# Antibody Fv design against a NinB family recombinase

Target, a NinB family recombinase from Enterobacterales (residues unprefixed): MSMNKDGIRLHKSNFYAIGQQIQPMLESGDCYRLIIKPWKDKRSLSQNSLLWMWNSDVASAVNHHSESKLTEEDLHEFLKDMFCPAKPVTVLGETKMVKSTKLLDTEEMTFYLRRIEVWCAERGIKLRIPANSEYHSKGHDHV

Starting Fv (H: for heavy, L: for light, each chain numbered sequentially): VH: EVQLQQSGPVLVKPGASVKISCKASGYTFTKHAIHWVRQSNGKSLEWIGRIHPEDDSISYKHNFKDKASLTVDKSSSTAYMELHSLTSEDSAVYYCARGKYEYWGQGTTLTVSS VL: QAVVTQESALTTSPGETVTLTCRSSTGAINRVNPANWVQEKPDHLFTGLIAGNTNRVPGVPARFSGSLIGDKAALTITGAQTEDEAIYFCALNQIIIIVFGGGTKLTVL

The two are predicted to dock like this:
Amino acid sequence: MSMNKDGIRLHKSNFYAIGQQIQPMLESGDCYRLIIKPWKDKRSLSQNSLLWMWNSDVASAVNHHSESKLTEEDLHEFLKDMFCPAKPVTVLGETKMVKSTKLLDTEEMTFYLRRIEVWCAERGIKLRIPANSEYHSKGHDHV
Amino acid sequence: EVQLQQSGPVLVKPGASVKISCKASGYTFTKHAIHWVRQSNGKSLEWIGRIHPEDDSISYKHNFKDKASLTVDKSSSTAYMELHSLTSEDSAVYYCARGKYEYWGQGTTLTVSS
Amino acid sequence: QAVVTQESALTTSPGETVTLTCRSSTGAINRVNPANWVQEKPDHLFTGLIAGNTNRVPGVPARFSGSLIGDKAALTITGAQTEDEAIYFCALNQIIIIVFGGGTKLTVL
Repeated sequence: MSMNKDGIRLHKSNFYAIGQQIQPMLESGDCYRLIIKPWKDKRSLSQNSLLWMWNSDVASAVNHHSESKLTEEDLHEFLKDMFCPAKPVTVLGETKMVKSTKLLDTEEMTFYLRRIEVWCAERGIKLRIPANSEYHSKGHDHV
Repeated sequence: EVQLQQSGPVLVKPGASVKISCKASGYTFTKHAIHWVRQSNGKSLEWIGRIHPEDDSISYKHNFKDKASLTVDKSSSTAYMELHSLTSEDSAVYYCARGKYEYWGQGTTLTVSS
Repeated sequence: QAVVTQESALTTSPGETVTLTCRSSTGAINRVNPANWVQEKPDHLFTGLIAGNTNRVPGVPARFSGSLIGDKAALTITGAQTEDEAIYFCALNQIIIIVFGGGTKLTVL
């Protein structure tokens, strides 16, 4: 296993195997810095595309049934306010809580999309899930 | 000019089904959704659901999903609501209304009595 | 599971301005979650007054206006008349789902 620049996913199931791969590095007598951070997958482009497809689906449903003229951006802001976790952002030395889907990692985006899906199902709003979407093939698997 | 004409009052026994009609005139039927609303004793209004005649798409309030069935007949410009498994608690005046509640039917009184 | 709250009763006099309000328990009434205003007169006569927060239904007298005040929808009757004595309902559109308020009985004395 190479020690690539993007790090190695550490999990209970592979801890021993990772240790055995580190052992030869230590036999030279060299010292190393080990950095362990929580694992977060980078958000895929298919999640962002699905997000905007769903903003459009919701806008279309509302406009059809309520004779409104809402845009996908209107629904984006509404759904963010409802379901997007706020995250701290520091601007000019001040920290404020910001709701932005661009700040979500893959796991957080999956939860966000799941909440939208459930909320839409309660309202009879049909959401498209293209066959090639990672959301459909991987879903918010069993958790 | 816009008019929603509902079918007449209905008296039925518990367990029956009833179908209420709402005939629309004065506008293009397929361009506006039809909502169904009931008013029980005590003046409260309760939304039952809506149907859009263009594509027959339907939304129900969740507690009415098994109680009501909405349909339309485009050729007669008529919306229908069928109510199932009626109980005395379903006794109310039932209304159809267009789109944004601009225009309302005259109401259909439903009495469910043993 | 929104609760839409309206004043239960208001009293005004002919020529006065009165404002009825509508509030949602789950969030702001706004362009995305708009309110419609409906009038009920005796013998179950329902007519629409205001659609989409602010749009007067054709044929509705100009004394009726809709607005947003903070997070609430408002119906204002400028120069109330005796025939305006009625029950006024707020119908909130919560993204497809419709919730009615309990209605405000307006008395004009």

All structures and outcomes here are model predictions, and none has been tested experimentally.

## Round 1: L:I95->N/L:I96->T

With L:I95->N/L:I96->T in place, predicted binding is far worse than for the starting design, and no reliable pose emerges. In CDR-L3, L:I95 originally rests against V62, F78, W119 and R123, and L:I96 against A61, V62, H65 and I125. Polar replacements probably suit this largely hydrophobic patch poorly. Both changes are dropped.

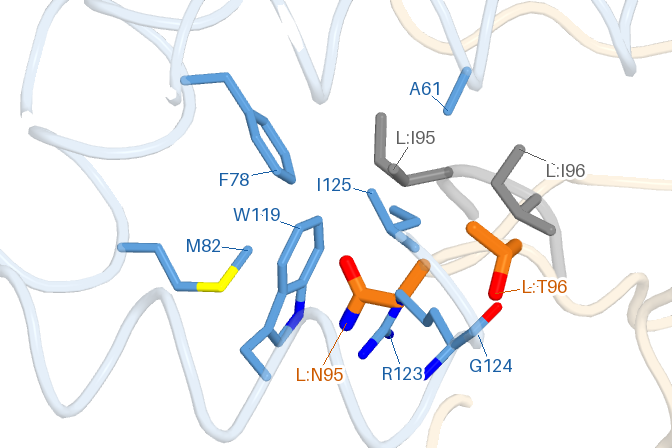
L:I95->N/L:I96->T overlaid on the earlier pose near F78, W119 and I125, with old side chains gray, new ones orange and target residues blue. The close-ups each come from a single predicted structure, whose polar contacts are dashed; a bond that most other predictions lack is treated as absent in the text.

## Round 2: H:R50->F/H:H52->R/H:I58->Y/L:I95->V

Looking at these four changes, the predicted binding verdict is unfavorable, so the starting design stays. In CDR-H2, H:F50 lies against H65 as the arginine did, H:R52 adds a hydrogen bond to H64 and a salt bridge to E67, and position H:58 still makes no lasting contact. However, H:E54 and H:D55 stop packing on H64, and the shorter L:V95 loses its packing against V62 and R123. These losses may outweigh the new polar contacts.

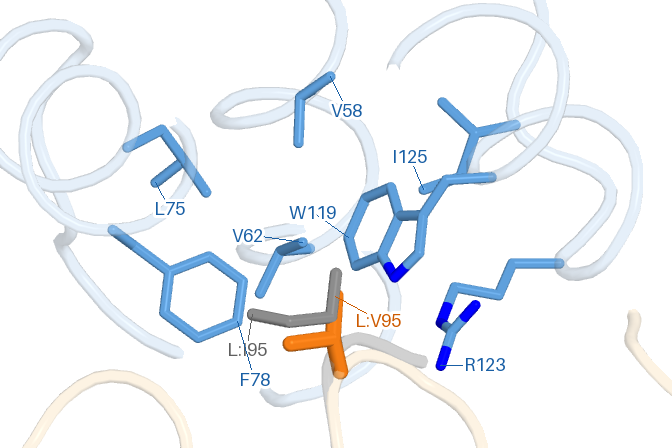
L:I95->V among V62, F78, W119 and R123.

## Round 3: H:D55->G/H:S57->F/H:K100->D/L:R31->L

If this set is tested, it should come out far behind the starting design, and it is dropped. No dependable pose is found. The original residues hydrogen-bond to H64 (H:D55), H65 (H:S57) and the E67 backbone (H:K100), while L:R31 forms a salt bridge with D74. Stripping those side chains and placing an acid near E67 plausibly costs too much.

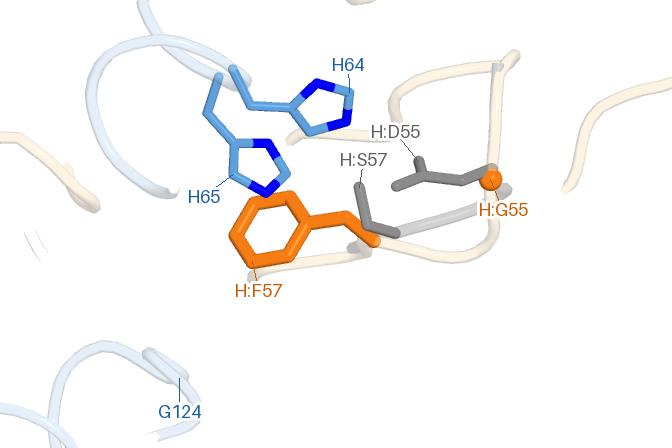
H:S57->F/H:D55->G overlaid on the earlier pose beside H64 and H65.

## Round 4: L:R31->K/L:I97->T

With L:R31->K/L:I97->T, the target is predicted to be engaged better, making this the best design so far. In CDR-L1, L:K31 keeps the D74 salt bridge and also packs against L70 and D74. L:T97 trades packing on R123 for a hydrogen bond from its backbone to H65. Elsewhere, the H:A33 backbone bonds to E67 and L:I96 reaches R123, although L:I95 leaves V62. Either change could be behind the gain.

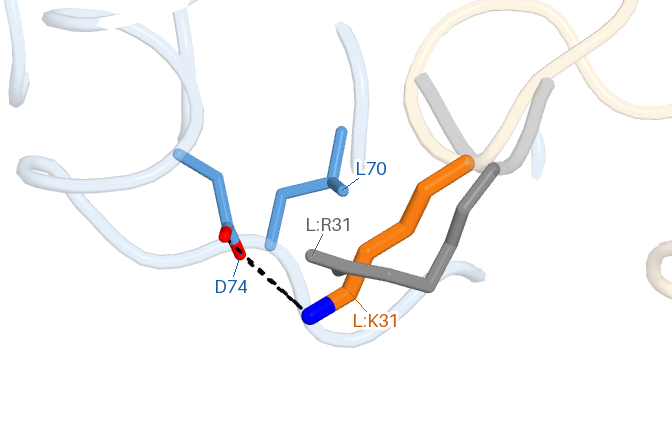
L:R31->K beside L70 and D74.

## Round 5: H:H35->Y/L:K31->R

For H:H35->Y/L:K31->R, the computed verdict is unfavorable against the best design so far, and neither is kept. H:Y35 packs on H65 and bonds to its backbone, where the histidine only grazed it. L:R31 retains the salt bridge and reaches the K69 backbone, but no longer packs on D74. L:T97 also loses its bond to H65, and L:N93 its packing on S66, so the larger residues may unsettle CDR-L3.

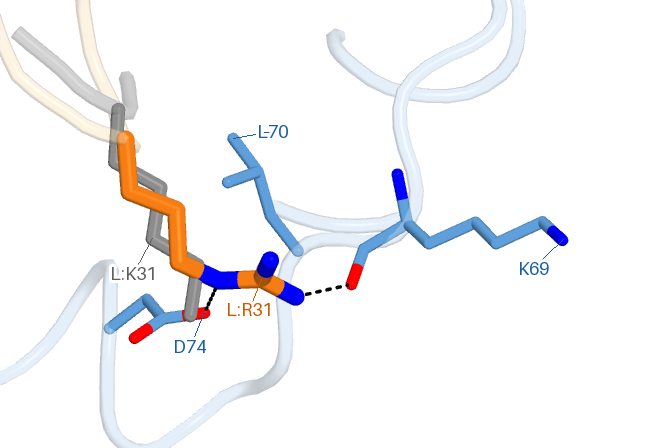
L:K31->R near K69, L70 and D74.

## Round 6: L:N33->K/L:I98->V

L:N33->K/L:I98->V should come out ahead of the best design so far, and both changes carry forward. L:N33 hardly reached F78, whereas L:K33 packs against it, as lysine's long aliphatic stem suits an aromatic face. L:V98 withdraws from H65, and the L:I96 backbone loses a bond to that residue. Better coverage of F78 is a plausible, though not isolated, cause.

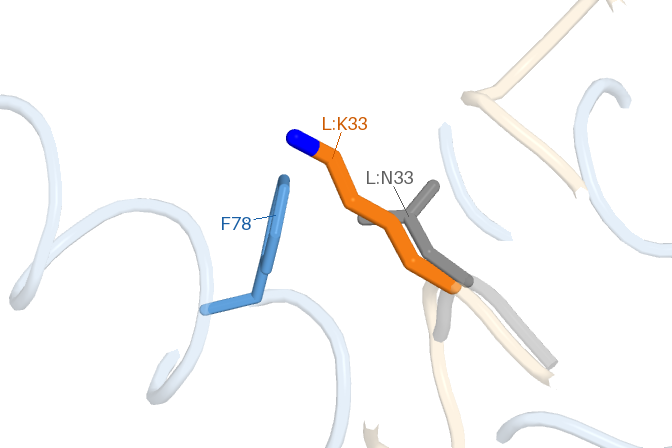
L:N33->K next to F78.

## Round 7: L:K33->R/L:I95->V

With L:K33->R/L:I95->V, modelled engagement is worse than for the best design so far, which stands. Arginine still lies against F78, but L:V95 keeps only W119, giving up F78 and R123. L:K31 also stops packing on D74. Valine may be too short to fill this site as isoleucine does.

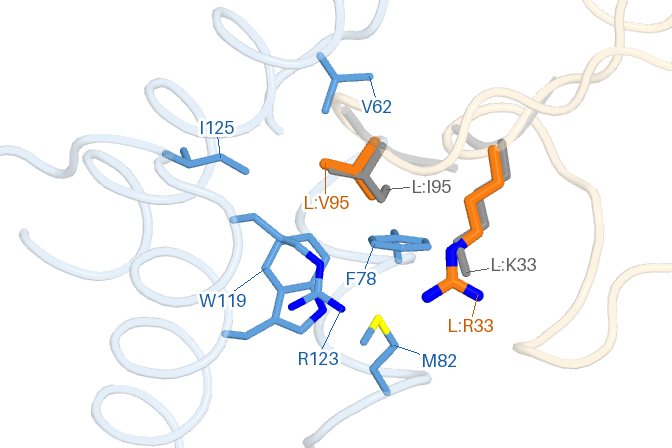
L:I95->V/L:K33->R around F78, W119 and R123.

## Round 8: L:N93->H/L:I96->M

Looking at L:N93->H/L:I96->M, the predicted verdict is neutral, so the best design so far is unchanged. L:H93 stays against S66 but loses the asparagine's hydrogen bond to H65. L:M96 exchanges R123 for A61, H65 and I125, and its backbone bonds to H65. The gains and losses appear to cancel.

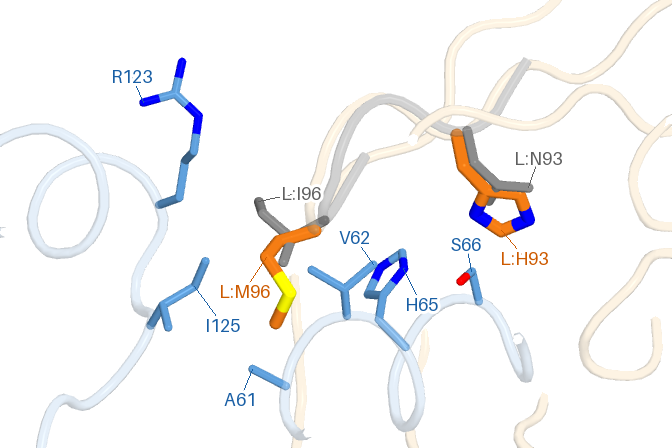
L:I96->M/L:N93->H near A61, H65, S66 and I125.

## Round 9: H:D55->G/H:S57->D/L:V32->H/L:N93->L

This combination should fall far behind the best design so far, and it is discarded. It yields no trustworthy pose, so only the old contacts offer clues. H:S57 was marginal, but H:D55 bonded to H64, L:N93 bonded to H65, and L:V32 sat against L70 and F78. Losing those bonds while putting a polar ring on a hydrophobic surface could explain the drop.

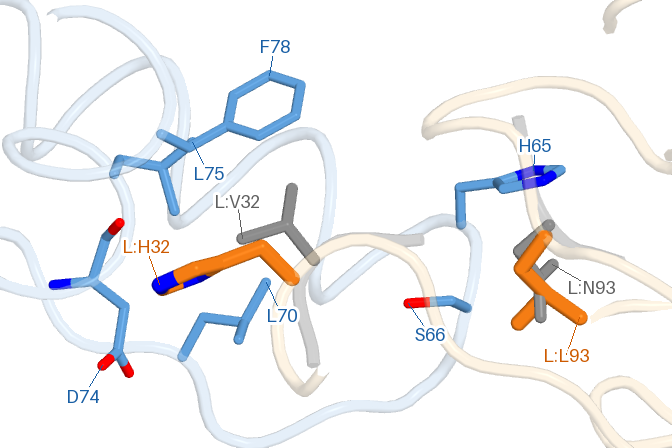
L:V32->H/L:N93->L overlaid on the earlier pose near H65, S66, L70 and F78.

## Round 10: H:A33->G/H:K100->R/L:N93->H/L:I96->M

With these changes, the target is predicted to be engaged better, and all four enter the best design so far. H:G33 preserves the backbone bond to E67, and H:R100 packs on E67 as lysine did. L:H93 again keeps only S66, while L:M96 retains R123, adds H65 and I125, and bonds to H65 through its backbone. H:S59 gains a hydrogen bond to H65.

The light-chain pair was neutral in round 8, so the heavy-chain pair probably contributes, alone or in concert with it.

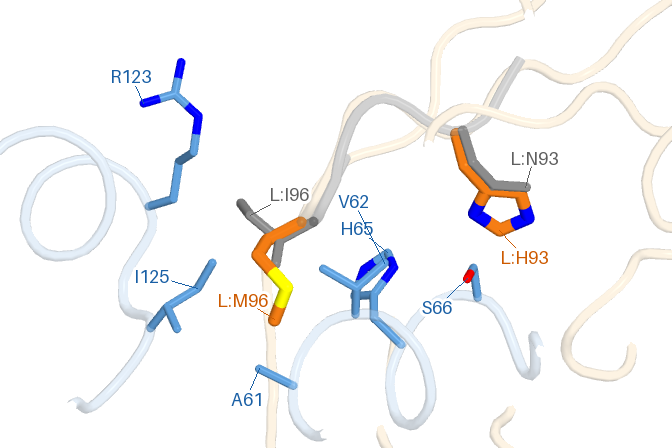
L:I96->M/L:N93->H beside H65, S66, R123 and I125.

## Round 11: H:G99->D/L:I95->V

For H:G99->D/L:I95->V, the predicted verdict is strongly unfavorable, and both are dropped. L:V95 keeps the isoleucine's partners this time. In CDR-H3, H:D99 presses a negative charge against E67, which glycine only brushed. H:G33 loses its bond to E67 and H:H32 its packing there, suggesting crowding compounded by repulsion.

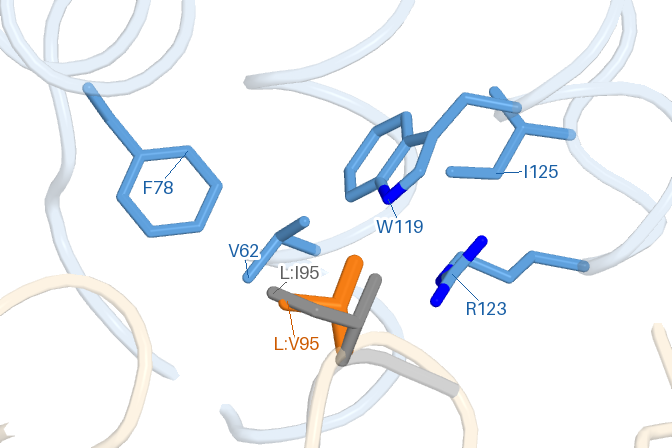
L:I95->V beside F78, W119 and R123.

## Round 12: H:K31->R/H:D55->Y/L:H93->F/L:I95->Y

If tested, this set should land far behind the best design so far, which stays. Position H:31 remains peripheral. H:Y55 lies against H64 without the aspartate's hydrogen bond, L:F93 adds H65 to its S66 contact, and L:Y95 loses R123 while its backbone bonds to H65. L:K33 leaves F78 and H:H52 leaves H64. Despite several new H65 contacts, the bulky rings seem to disturb the fit.

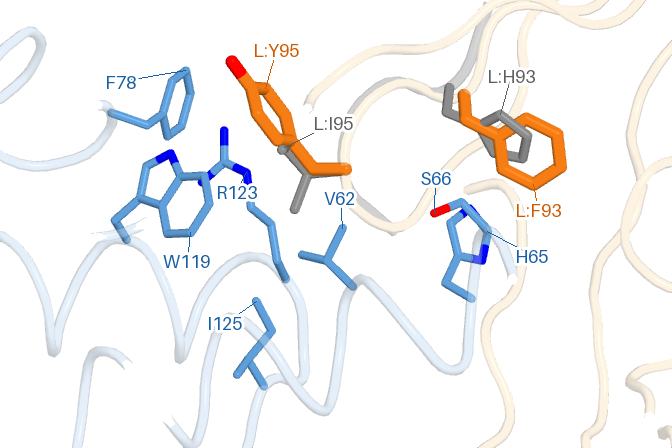
L:I95->Y/L:H93->F among H65, S66, F78 and W119.

## Round 13: H:G33->F/H:G99->P

With H:G33->F/H:G99->P, predicted engagement is far worse than for the best design so far, so both glycines stay. H:F33 packs on H64 and H65 but forfeits the backbone bond to E67, while H:P99 now rests against E67. H:D55 loses H64 entirely, and H:S59 loses its bond to H65. There may be little room for added bulk here.

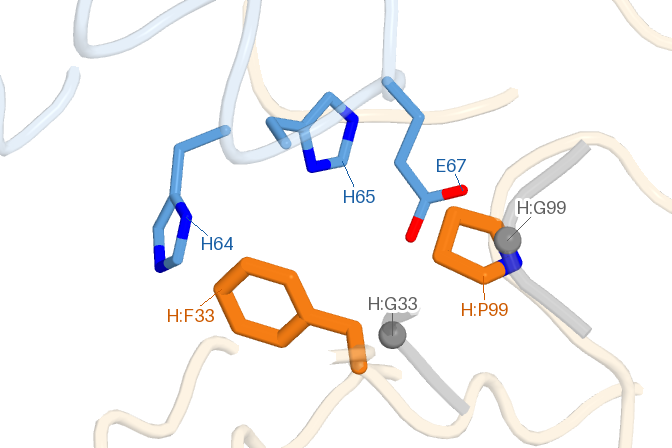
H:G33->F/H:G99->P near H64, H65 and E67.

## Round 14: H:G33->R/H:G99->R

Looking at H:G33->R/H:G99->R, the computed verdict is strongly unfavorable, and neither carries forward. Both arginines form salt bridges with E67, as does H:R100, and H:R33 also contacts H65 and S66. Yet the backbone bond from H:33 to E67 disappears, along with H:H32's hold on it. Since acidic, basic and nonpolar replacements at H:99 all appear in losing variants, size is a likelier common problem than charge.

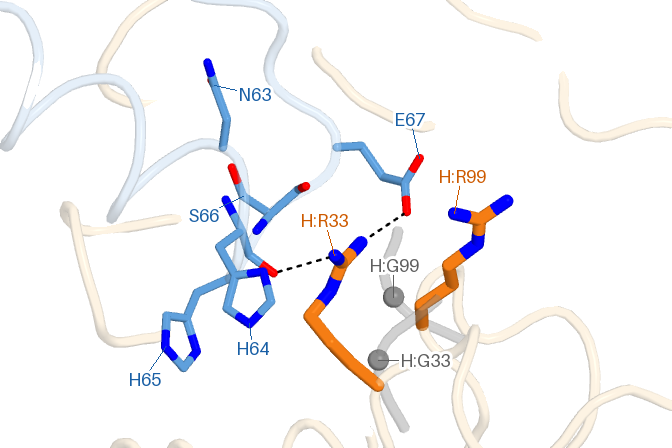
H:G33->R/H:G99->R around H65, S66 and E67.

## Round 15: H:D55->T/L:I95->Q

H:D55->T/L:I95->Q should come out far behind the best design so far, and it is set aside. H:T55 touches H64 but lacks the hydrogen bond. L:Q95 keeps F78 and W119 but loses R123, and places a polar amide against aromatic rings. H:S59 and L:M96 also lose their bonds to H65. Either change could account for the decline.

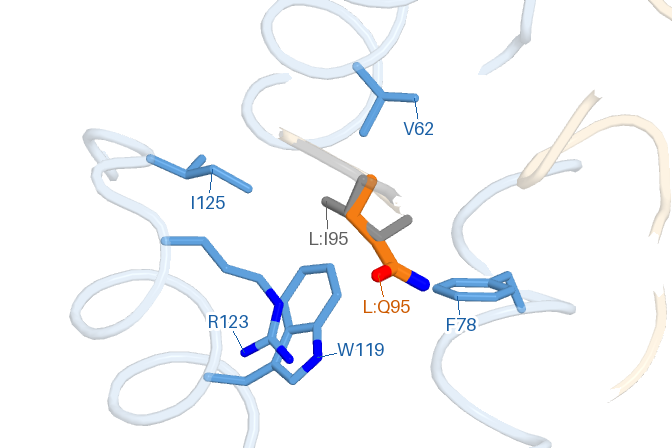
L:I95->Q near F78, W119 and R123.

## The resulting design

The overall best comes from round 10, with a confidently modelled interface and far better predicted binding than the start. It carries H:A33->G/H:K100->R/L:R31->K/L:N33->K/L:N93->H/L:I96->M/L:I97->T/L:I98->V.

Final Fv: VH: EVQLQQSGPVLVKPGASVKISCKASGYTFTKHGIHWVRQSNGKSLEWIGRIHPEDDSISYKHNFKDKASLTVDKSSSTAYMELHSLTSEDSAVYYCARGRYEYWGQGTTLTVSS VL: QAVVTQESALTTSPGETVTLTCRSSTGAINKVKPANWVQEKPDHLFTGLIAGNTNRVPGVPARFSGSLIGDKAALTITGAQTEDEAIYFCALHQIMTVVFGGGTKLTVL

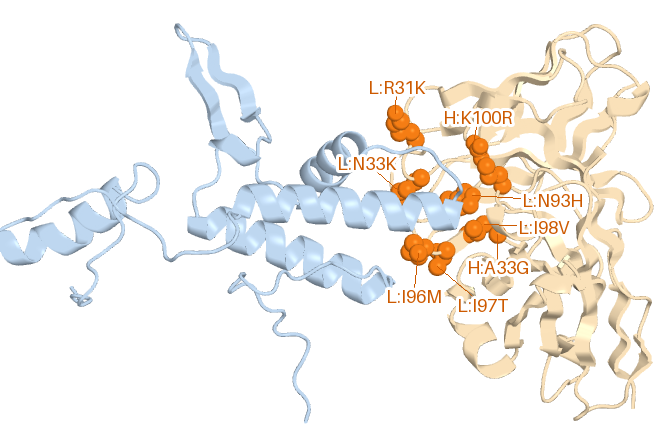
The whole final complex, with the target pale blue, the binder pale orange and side chains that differ from the start as orange spheres.

## What this target wants

On the hydrophobic side, the predictions favor isoleucine at L:95 against F78, W119 and R123, and methionine or isoleucine at L:96. L:V32 and the stem of L:K33 help cover F78, while lysine at L:31 pairs with D74 and rests on L70.

On the polar side, they favor H:D55 bonding to H64, with H:S57 and H:S59 bonding to H64 and H65. E67 is best held by H:H32 and the H:33 backbone, with small residues at H:33 and H:99 and a long basic side chain at H:100.

The predictions argue against shorter, polar or aromatic replacements at L:95, removing H:D55, and crowding E67, even to gain salt bridges. Every round combined changes, so these preferences are inferred from recurring patterns rather than isolated effects.